The target, a bacterial ChrR-like cupin domain-containing protein: MVRQTVVVGMGFMLAAASAHAQEAKSAEVVVAPLELKWGPAPPVFEKGASMAVVAGDPGKAAPFVVRLKLPAGYKINPHFHPTDENVTVISGTFAVAMGDKFSATGMKSLPAGGFAVLPAQMHHYAMAKTPAVVQVHAVGPFALTYVNPADDPSKRVAPAAAK

The starting design, an 86-residue minibinder: MSEEEFLKSPAGPFQVLHLFSDSQYSSLSPEQKRIYEEYRRKAEEVLAKYFRDEITGKEYVREMYRLHKAYEKALEEEKRRERARR

This is the structural model for those sequences.
Amino acid sequence: MVRQTVVVGMGFMLAAASAHAQEAKSAEVVVAPLELKWGPAPPVFEKGASMAVVAGDPGKAAPFVVRLKLPAGYKINPHFHPTDENVTVISGTFAVAMGDKFSATGMKSLPAGGFAVLPAQMHHYAMAKTPAVVQVHAVGPFALTYVNPADDPSKRVAPAAAK
Amino acid sequence: MSEEEFLKSPAGPFQVLHLFSDSQYSSLSPEQKRIYEEYRRKAEEVLAKYFRDEITGKEYVREMYRLHKAYEKALEEEKRRERARR
């Protein structure tokens, strides 16, 4: 636990006491990259991915925004979502394709600034060709259903004997 | 939703993230914050076990669900105690 938590704020905002009712709303929508709280991605993702919640809550029935940080070569096997998935490439190169079987050839590569909408129920797969950060915006609850259920790490009942 | 239904749900892994969100923390009373921190520590321990391959992904989701439910119950009991003190 970092002890640098600032207990500050109220005392330093003396001049703005009761006159700025609209200020609180604006502060809730501004997030700098270094303010993002990264942690391991949920276990529906293979180990190696990190996730940060940018806005909202992916577990609730409302709009949300998350970022995923993926190492080079990271694959997301064929899957689908219950609602449209809007993907923006923040950094690196992220590849996507439609279909039921992963194939590294013929995928659409998107550099930073790239964008894709993956419609609800559409079977697709993806890959980070370099270390990549992508932003996902959708309506929750977010869900990831693999075309092949064996690809879902959150459903595994027997760990591998080797590390 | 029952534990069995939750474990089969493709949204379940995303729904257990509530314990790692700070969105409600600032509105909690001091004792409610202590309860939150206790369950957050337990959740971090479960996460560490998963990354050390001591439990499976299914076991991880199950344990996080159980912690989430236990936290909700503990928090509600404390909120009731605080209302009764007033």
């Amino acid at each position: 636990m970092v002890r640098q938590t600032v207990v500050v704020g109220m005392g330093f905002m003396l001049a703005a006491a009761s006159a700025h009712a609209q200020e609180a709303k604006s502060a809730e929508v501004v997030v700098a990259p270094l303010e993002l709280k990264w942690g391991p991605a949920p276990p529906v993702f293979e180990k190696g991915a990190s996730m940060a919640v940018v806005a909202g809550d992916p577990g609730k029935a409302a709009p949300f925004v998350v970022r995923l940080k993926l190492p080079a070569g990271y694959k997301i096997n064929p899957h689908f979502h219950p609602t449209d998935e809007n993907v923006t490439v923040i950094s690196g190169t992220f590849a996507v394709a439609m279909g039921d079987k992963f194939s590294a050839t013929g995928m659409k590569s998107l550099p930073a600034g790239g964008f894709a909408v993956l419609p609800a129920q559409m079977h697709h797969y993806a890959m980070a060709k370099t270390p990549a950060v992508v932003q996902v915006h959708a309506v929750g609850p977010f869900a990831l259903t693999y075309v092949n259920p064996a690809d879902d790490p959150s459903k595994r009942v027997a760990p591998a004997a080797a590390k | 939703m029952s534990e069995e239904e939750f474990l089969k749900s493709p949204a379940g892994p995303f729904q257990v993230l509530h314990l790692f969100s700070d969105s409600q923390y600032s509105s909690l009373s001091p004792e409610q914050k202590r309860i939150y921190e206790e369950y957050r520590r337990k959740a971090e321990e479960v996460l560490a076990k998963y990354f050390r391959d001591e439990i499976t992904g299914k076991e991880y989701v199950r344990e996080m669900y159980r912690l989430h439910k236990a936290y909700e119950k503990a928090l509600e009991e404390e909120k009731r105690r605080e209302r009764a003190r007033r």

The site was mostly target loops: a proline-rich stretch from P40 to K47, the segment D57 to G59, a hydrophobic run from P141 to L144, and a tail carrying K155 and R156. All structures and binding effects here were computed rather than measured, so they may be mistaken.

The first variant combined D22->P and K58->Q. In the binder's third helix, D22 had formed a salt bridge with target K37. K58, in the fifth, had rested against target K155 and made backbone hydrogen bonds to S154 and R156. The pair was predicted to bind better and was kept. P22 still touched K37, while Q58 retained both bonds and leaned on target V157. Removing a positive charge beside the basic tail may have helped, though this variant could not separate the two changes.

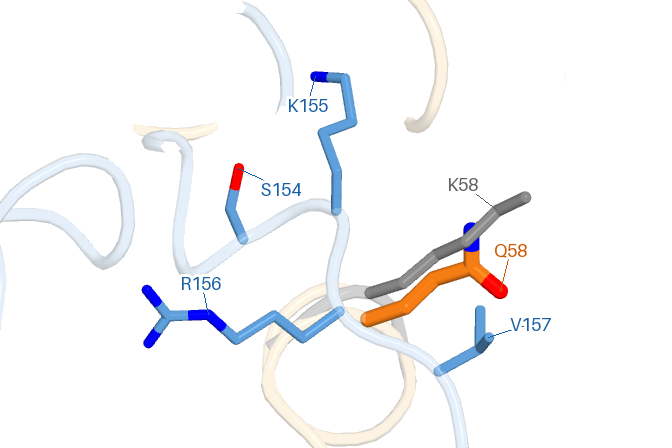
K58->Q beside target S154 to V157, with the old side chain gray, the new one orange and target residues blue. These views use one predicted model apiece and draw its polar contacts as dashes; a bond that most other predictions lack is treated as absent in the text.

Next came V61->L in the fifth helix, where valine had contacted target P43 and S154. Predicted binding improved, and the change was carried forward. Leucine kept only P43, but the binder shifted, and its P10 gained a backbone hydrogen bond to target L144. The longer side chain probably acted by reseating the binder.

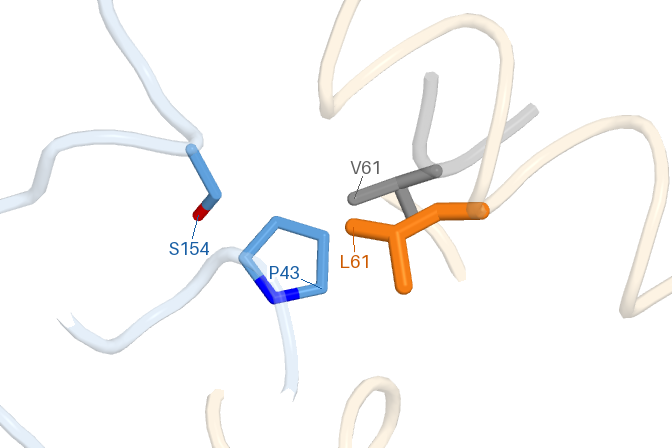
V61->L with target P43 and S154.

F14->W and S21->R were tried together. F14, in the second helix, had nestled among target V44, F45, P58, F142, A143 and L144, while the loop residue S21 had touched target D57. This variant was predicted to bind far worse and was dropped. It could not be placed reliably on the target. Tryptophan may have been too bulky for the pocket, but the arginine could also have contributed.

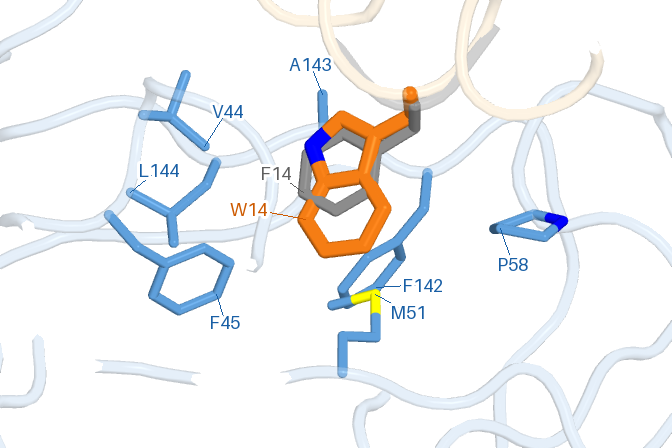
F14->W among target V44, F45, M51, P58 and F142 to L144.

Q58->K restored lysine where glutamine had hydrogen-bonded to the backbone of target S154. Modelled binding was worse than for the best design so far, so Q58 stayed. Lysine only grazed S154, and repulsion from target K155 and R156 was a plausible cause.

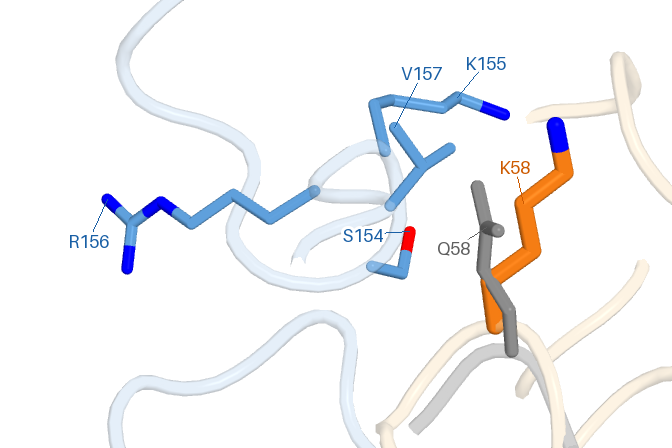
Q58->K beside target S154 to V157.

Another variant paired Q58->K, at that same S154 contact, with I35->L, at a fourth-helix position lacking any lasting target contact. It was predicted to bind worse, and neither change was kept. L35 stayed off the target, and the bond from binder P10 to target L144 disappeared. Here K58 did make a backbone hydrogen bond to S154, so charge seemed a better explanation for both lysine results than a missing bond there.

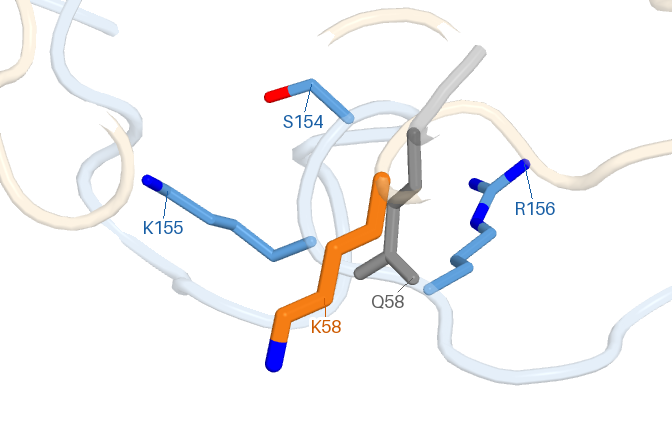
Q58->K with target S154, K155 and R156.

K8->W came with F51->I. K8, in the first helix, had brushed target K155, and F51, in the fourth, had lain against target P40. Predicted binding was far worse, and both were discarded. W8 contacted K155, with a backbone hydrogen bond, and I51 still met P40, but the binder moved and lost contacts with target D57, P58 and A143. Either the added bulk at 8 or the missing ring at 51 could have disturbed the fit.

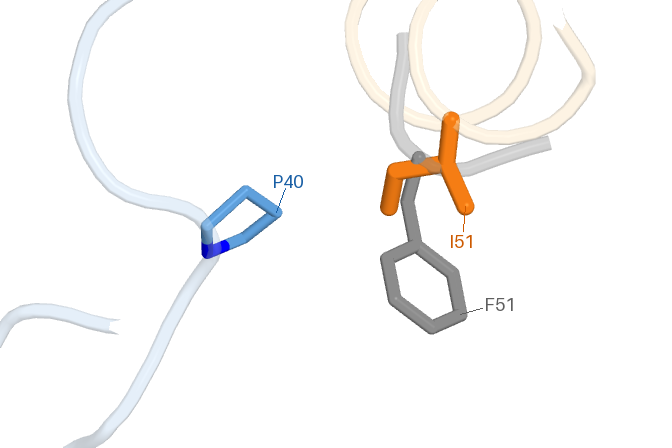
F51->I next to target P40.

R40->H altered a fourth-helix residue with no persistent target contact. The variant was predicted to bind better and became the best design so far. Histidine made no lasting contact either, yet the binder settled differently: its F14, Q15 and L19 picked up target P42, G59 and G39, respectively, while hydrogen bonds to target L144 and D57 were lost. The contacts did not explain the gain, which was presumably indirect.

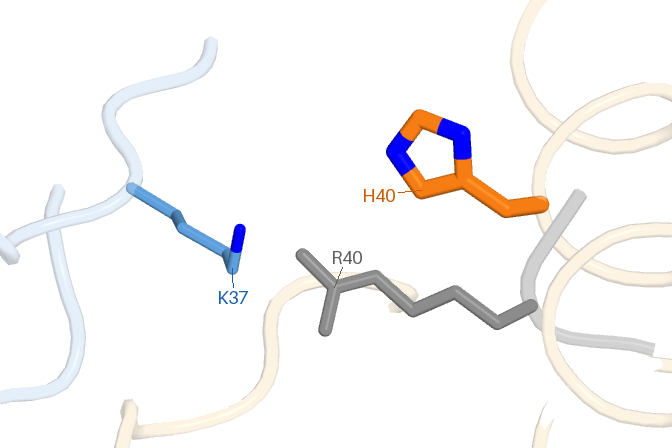
R40->H with target K37.

F14->V was then combined with Y25->H. F14 had filled its hydrophobic pocket and made a backbone hydrogen bond to target G59, whereas Y25, in the third helix, had only skimmed target K37. The prediction was for far worse binding, so both were rejected. No dependable bound arrangement emerged. Valine was probably too small for the pocket, although its effect was not isolated.

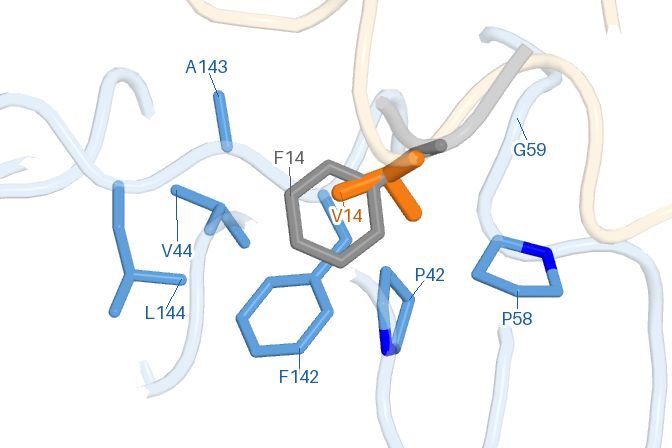
F14->V among target P42, V44, P58, G59 and F142 to L144.

F20->Q and L47->A followed. The loop residue F20 had lightly touched target K37 and V53, and L47, in the fourth helix, had pressed on target P40. Together they were predicted to bind better, and both were adopted. Q20 kept the same faint contacts, A47 scarcely reached P40, and binder F14 regained target L144. Trimming these side chains may have let F14 settle more fully, but neither change could be credited alone.

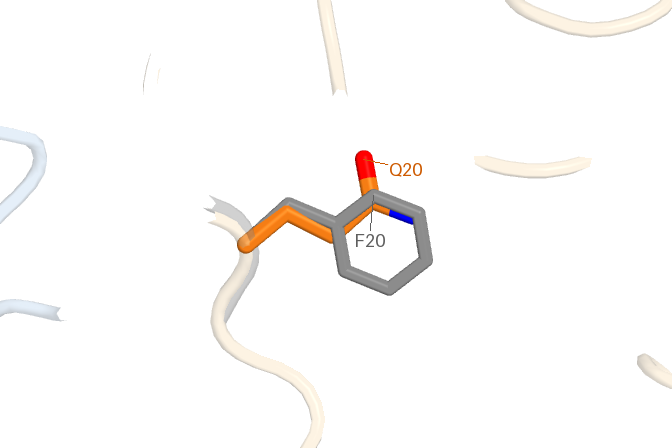
F20->Q, with no target residue close enough to draw.

F14->Y added a hydroxyl to the ring surrounded by target P42, V44, F45, P58, F142, A143 and L144. That alone made predicted binding far worse, and phenylalanine was retained. Tyrosine kept all those contacts except L144. The likely cost was burying a polar group in a snug, nonpolar pocket, where it would give up its hydrogen bonds to water for little return.

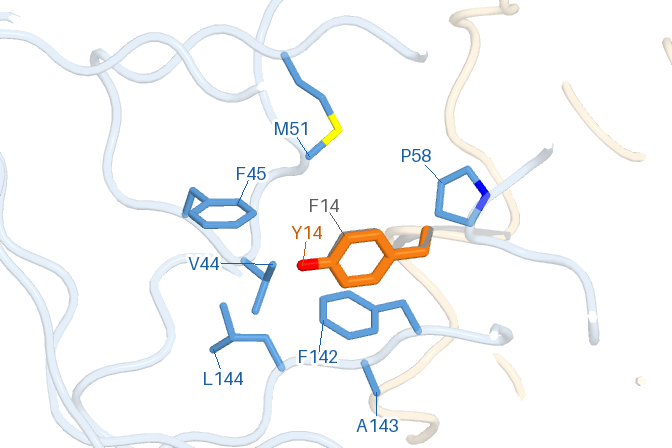
F14->Y among target V44, F45, M51, P58 and F142 to L144.

E54->V changed a binder loop residue that had no regular partner on the target. Predicted binding was about the same, and E54 remained. Valine found no partner either, which probably explained the indifference.

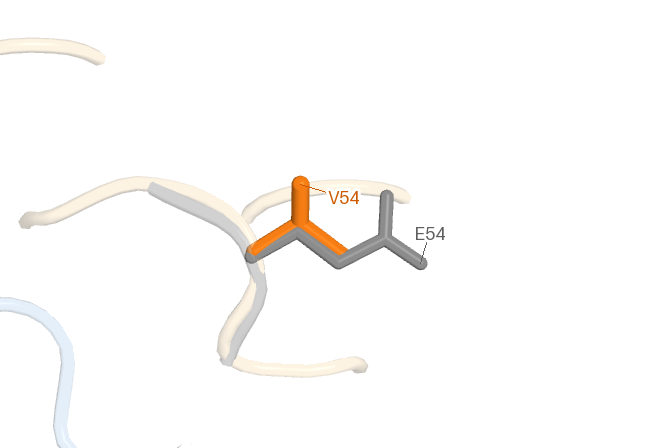
E54->V, with no target residue near enough to show.

F51->E put an acid where the ring had rested on target P40 and K47. This variant was predicted to bind worse and was set aside. Glutamate hardly touched either residue. A nearby lysine did not guarantee a salt bridge, and this spot apparently preferred a broad nonpolar surface against the proline ring and the lysine's carbon chain.

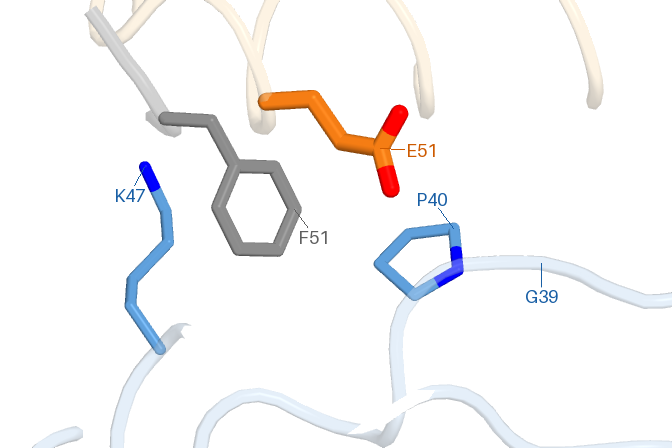
F51->E beside target G39, P40 and K47.

Q20->M revisited the loop position that grazed target K37 and V53. Modelled binding was essentially unchanged, so Q20 stayed. Methionine only brushed V53, suggesting a tolerant edge position. Binder F14 also lost target L144, so that contact alone was unlikely to explain the earlier outcomes.

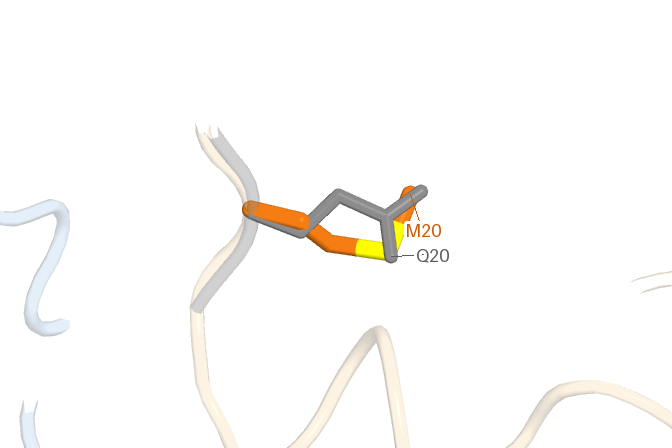
Q20->M, with no target residue within drawing range.

P13->M replaced the second-helix proline that had sat against target V44. It was predicted to bind far worse and was not kept. Methionine lay on target P42 and P43 instead, while binder F14 lost P42, binder P10 lost target A143, and binder L7 lost its backbone hydrogen bond to target K155. The compact, rigid proline probably helped hold this whole segment in place.

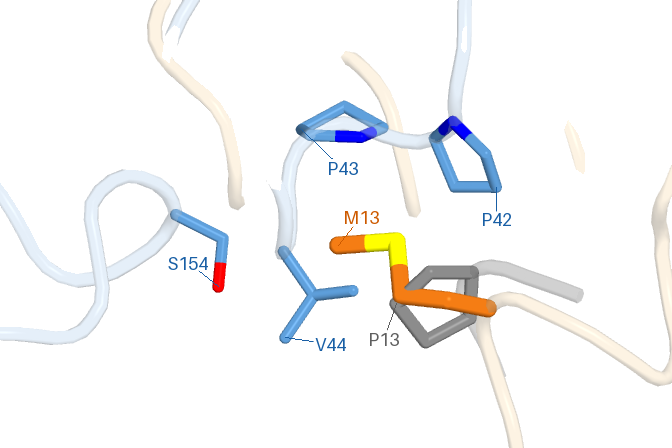
P13->M with target P42, P43, V44 and S154.

Q15->T shortened a second-helix side chain that had contacted target G59. Predicted binding stayed about level, and Q15 was retained. Threonine also reached G59, which apparently sufficed, even though binder P10 lost target A143.

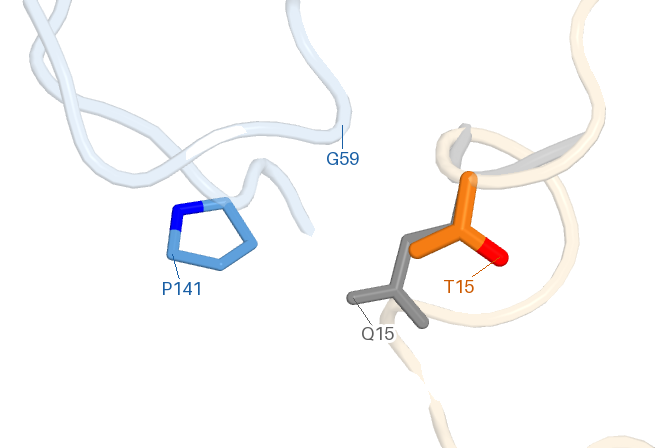
Q15->T with target G59 and P141.

The best design overall carried F20->Q, D22->P, R40->H, L47->A, K58->Q and V61->L. It was predicted to bind far better than the start, with a confidently modelled interface.

Its sequence: MSEEEFLKSPAGPFQVLHLQSPSQYSSLSPEQKRIYEEYHRKAEEVAAKYFRDEITGQEYLREMYRLHKAYEKALEEEKRRERARR

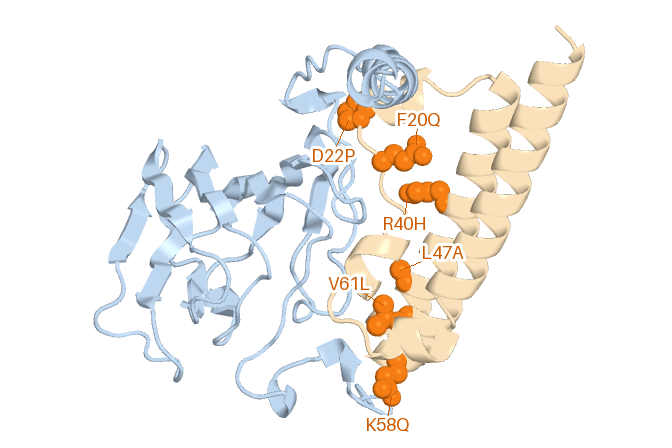
The final complex, with the target pale blue, the binder pale orange and side chains that differ from the start as orange spheres.

For this target, the predictions favored phenylalanine at binder position 14, seated among target P42, V44, F45, P58 and F142 to L144, with proline beside it at 13. They also favored nonpolar cover for the target's proline-rich loop, with binder F51 on P40 and binder L61 on P43. Binder Y50 and Y60 also lay on P43, and binder D53 formed a salt bridge with target K47, though these were never varied. Beside the target's basic tail, neutral glutamine was preferred at binder position 58. Histidine was favored at 40 without direct contact, while 15, 20 and 54 tolerated the changes tried. The predictions argued against tyrosine at 14, methionine at 13, an acid at 51 and lysine at 58, and, less certainly, against making the side chain at 14 much larger or smaller.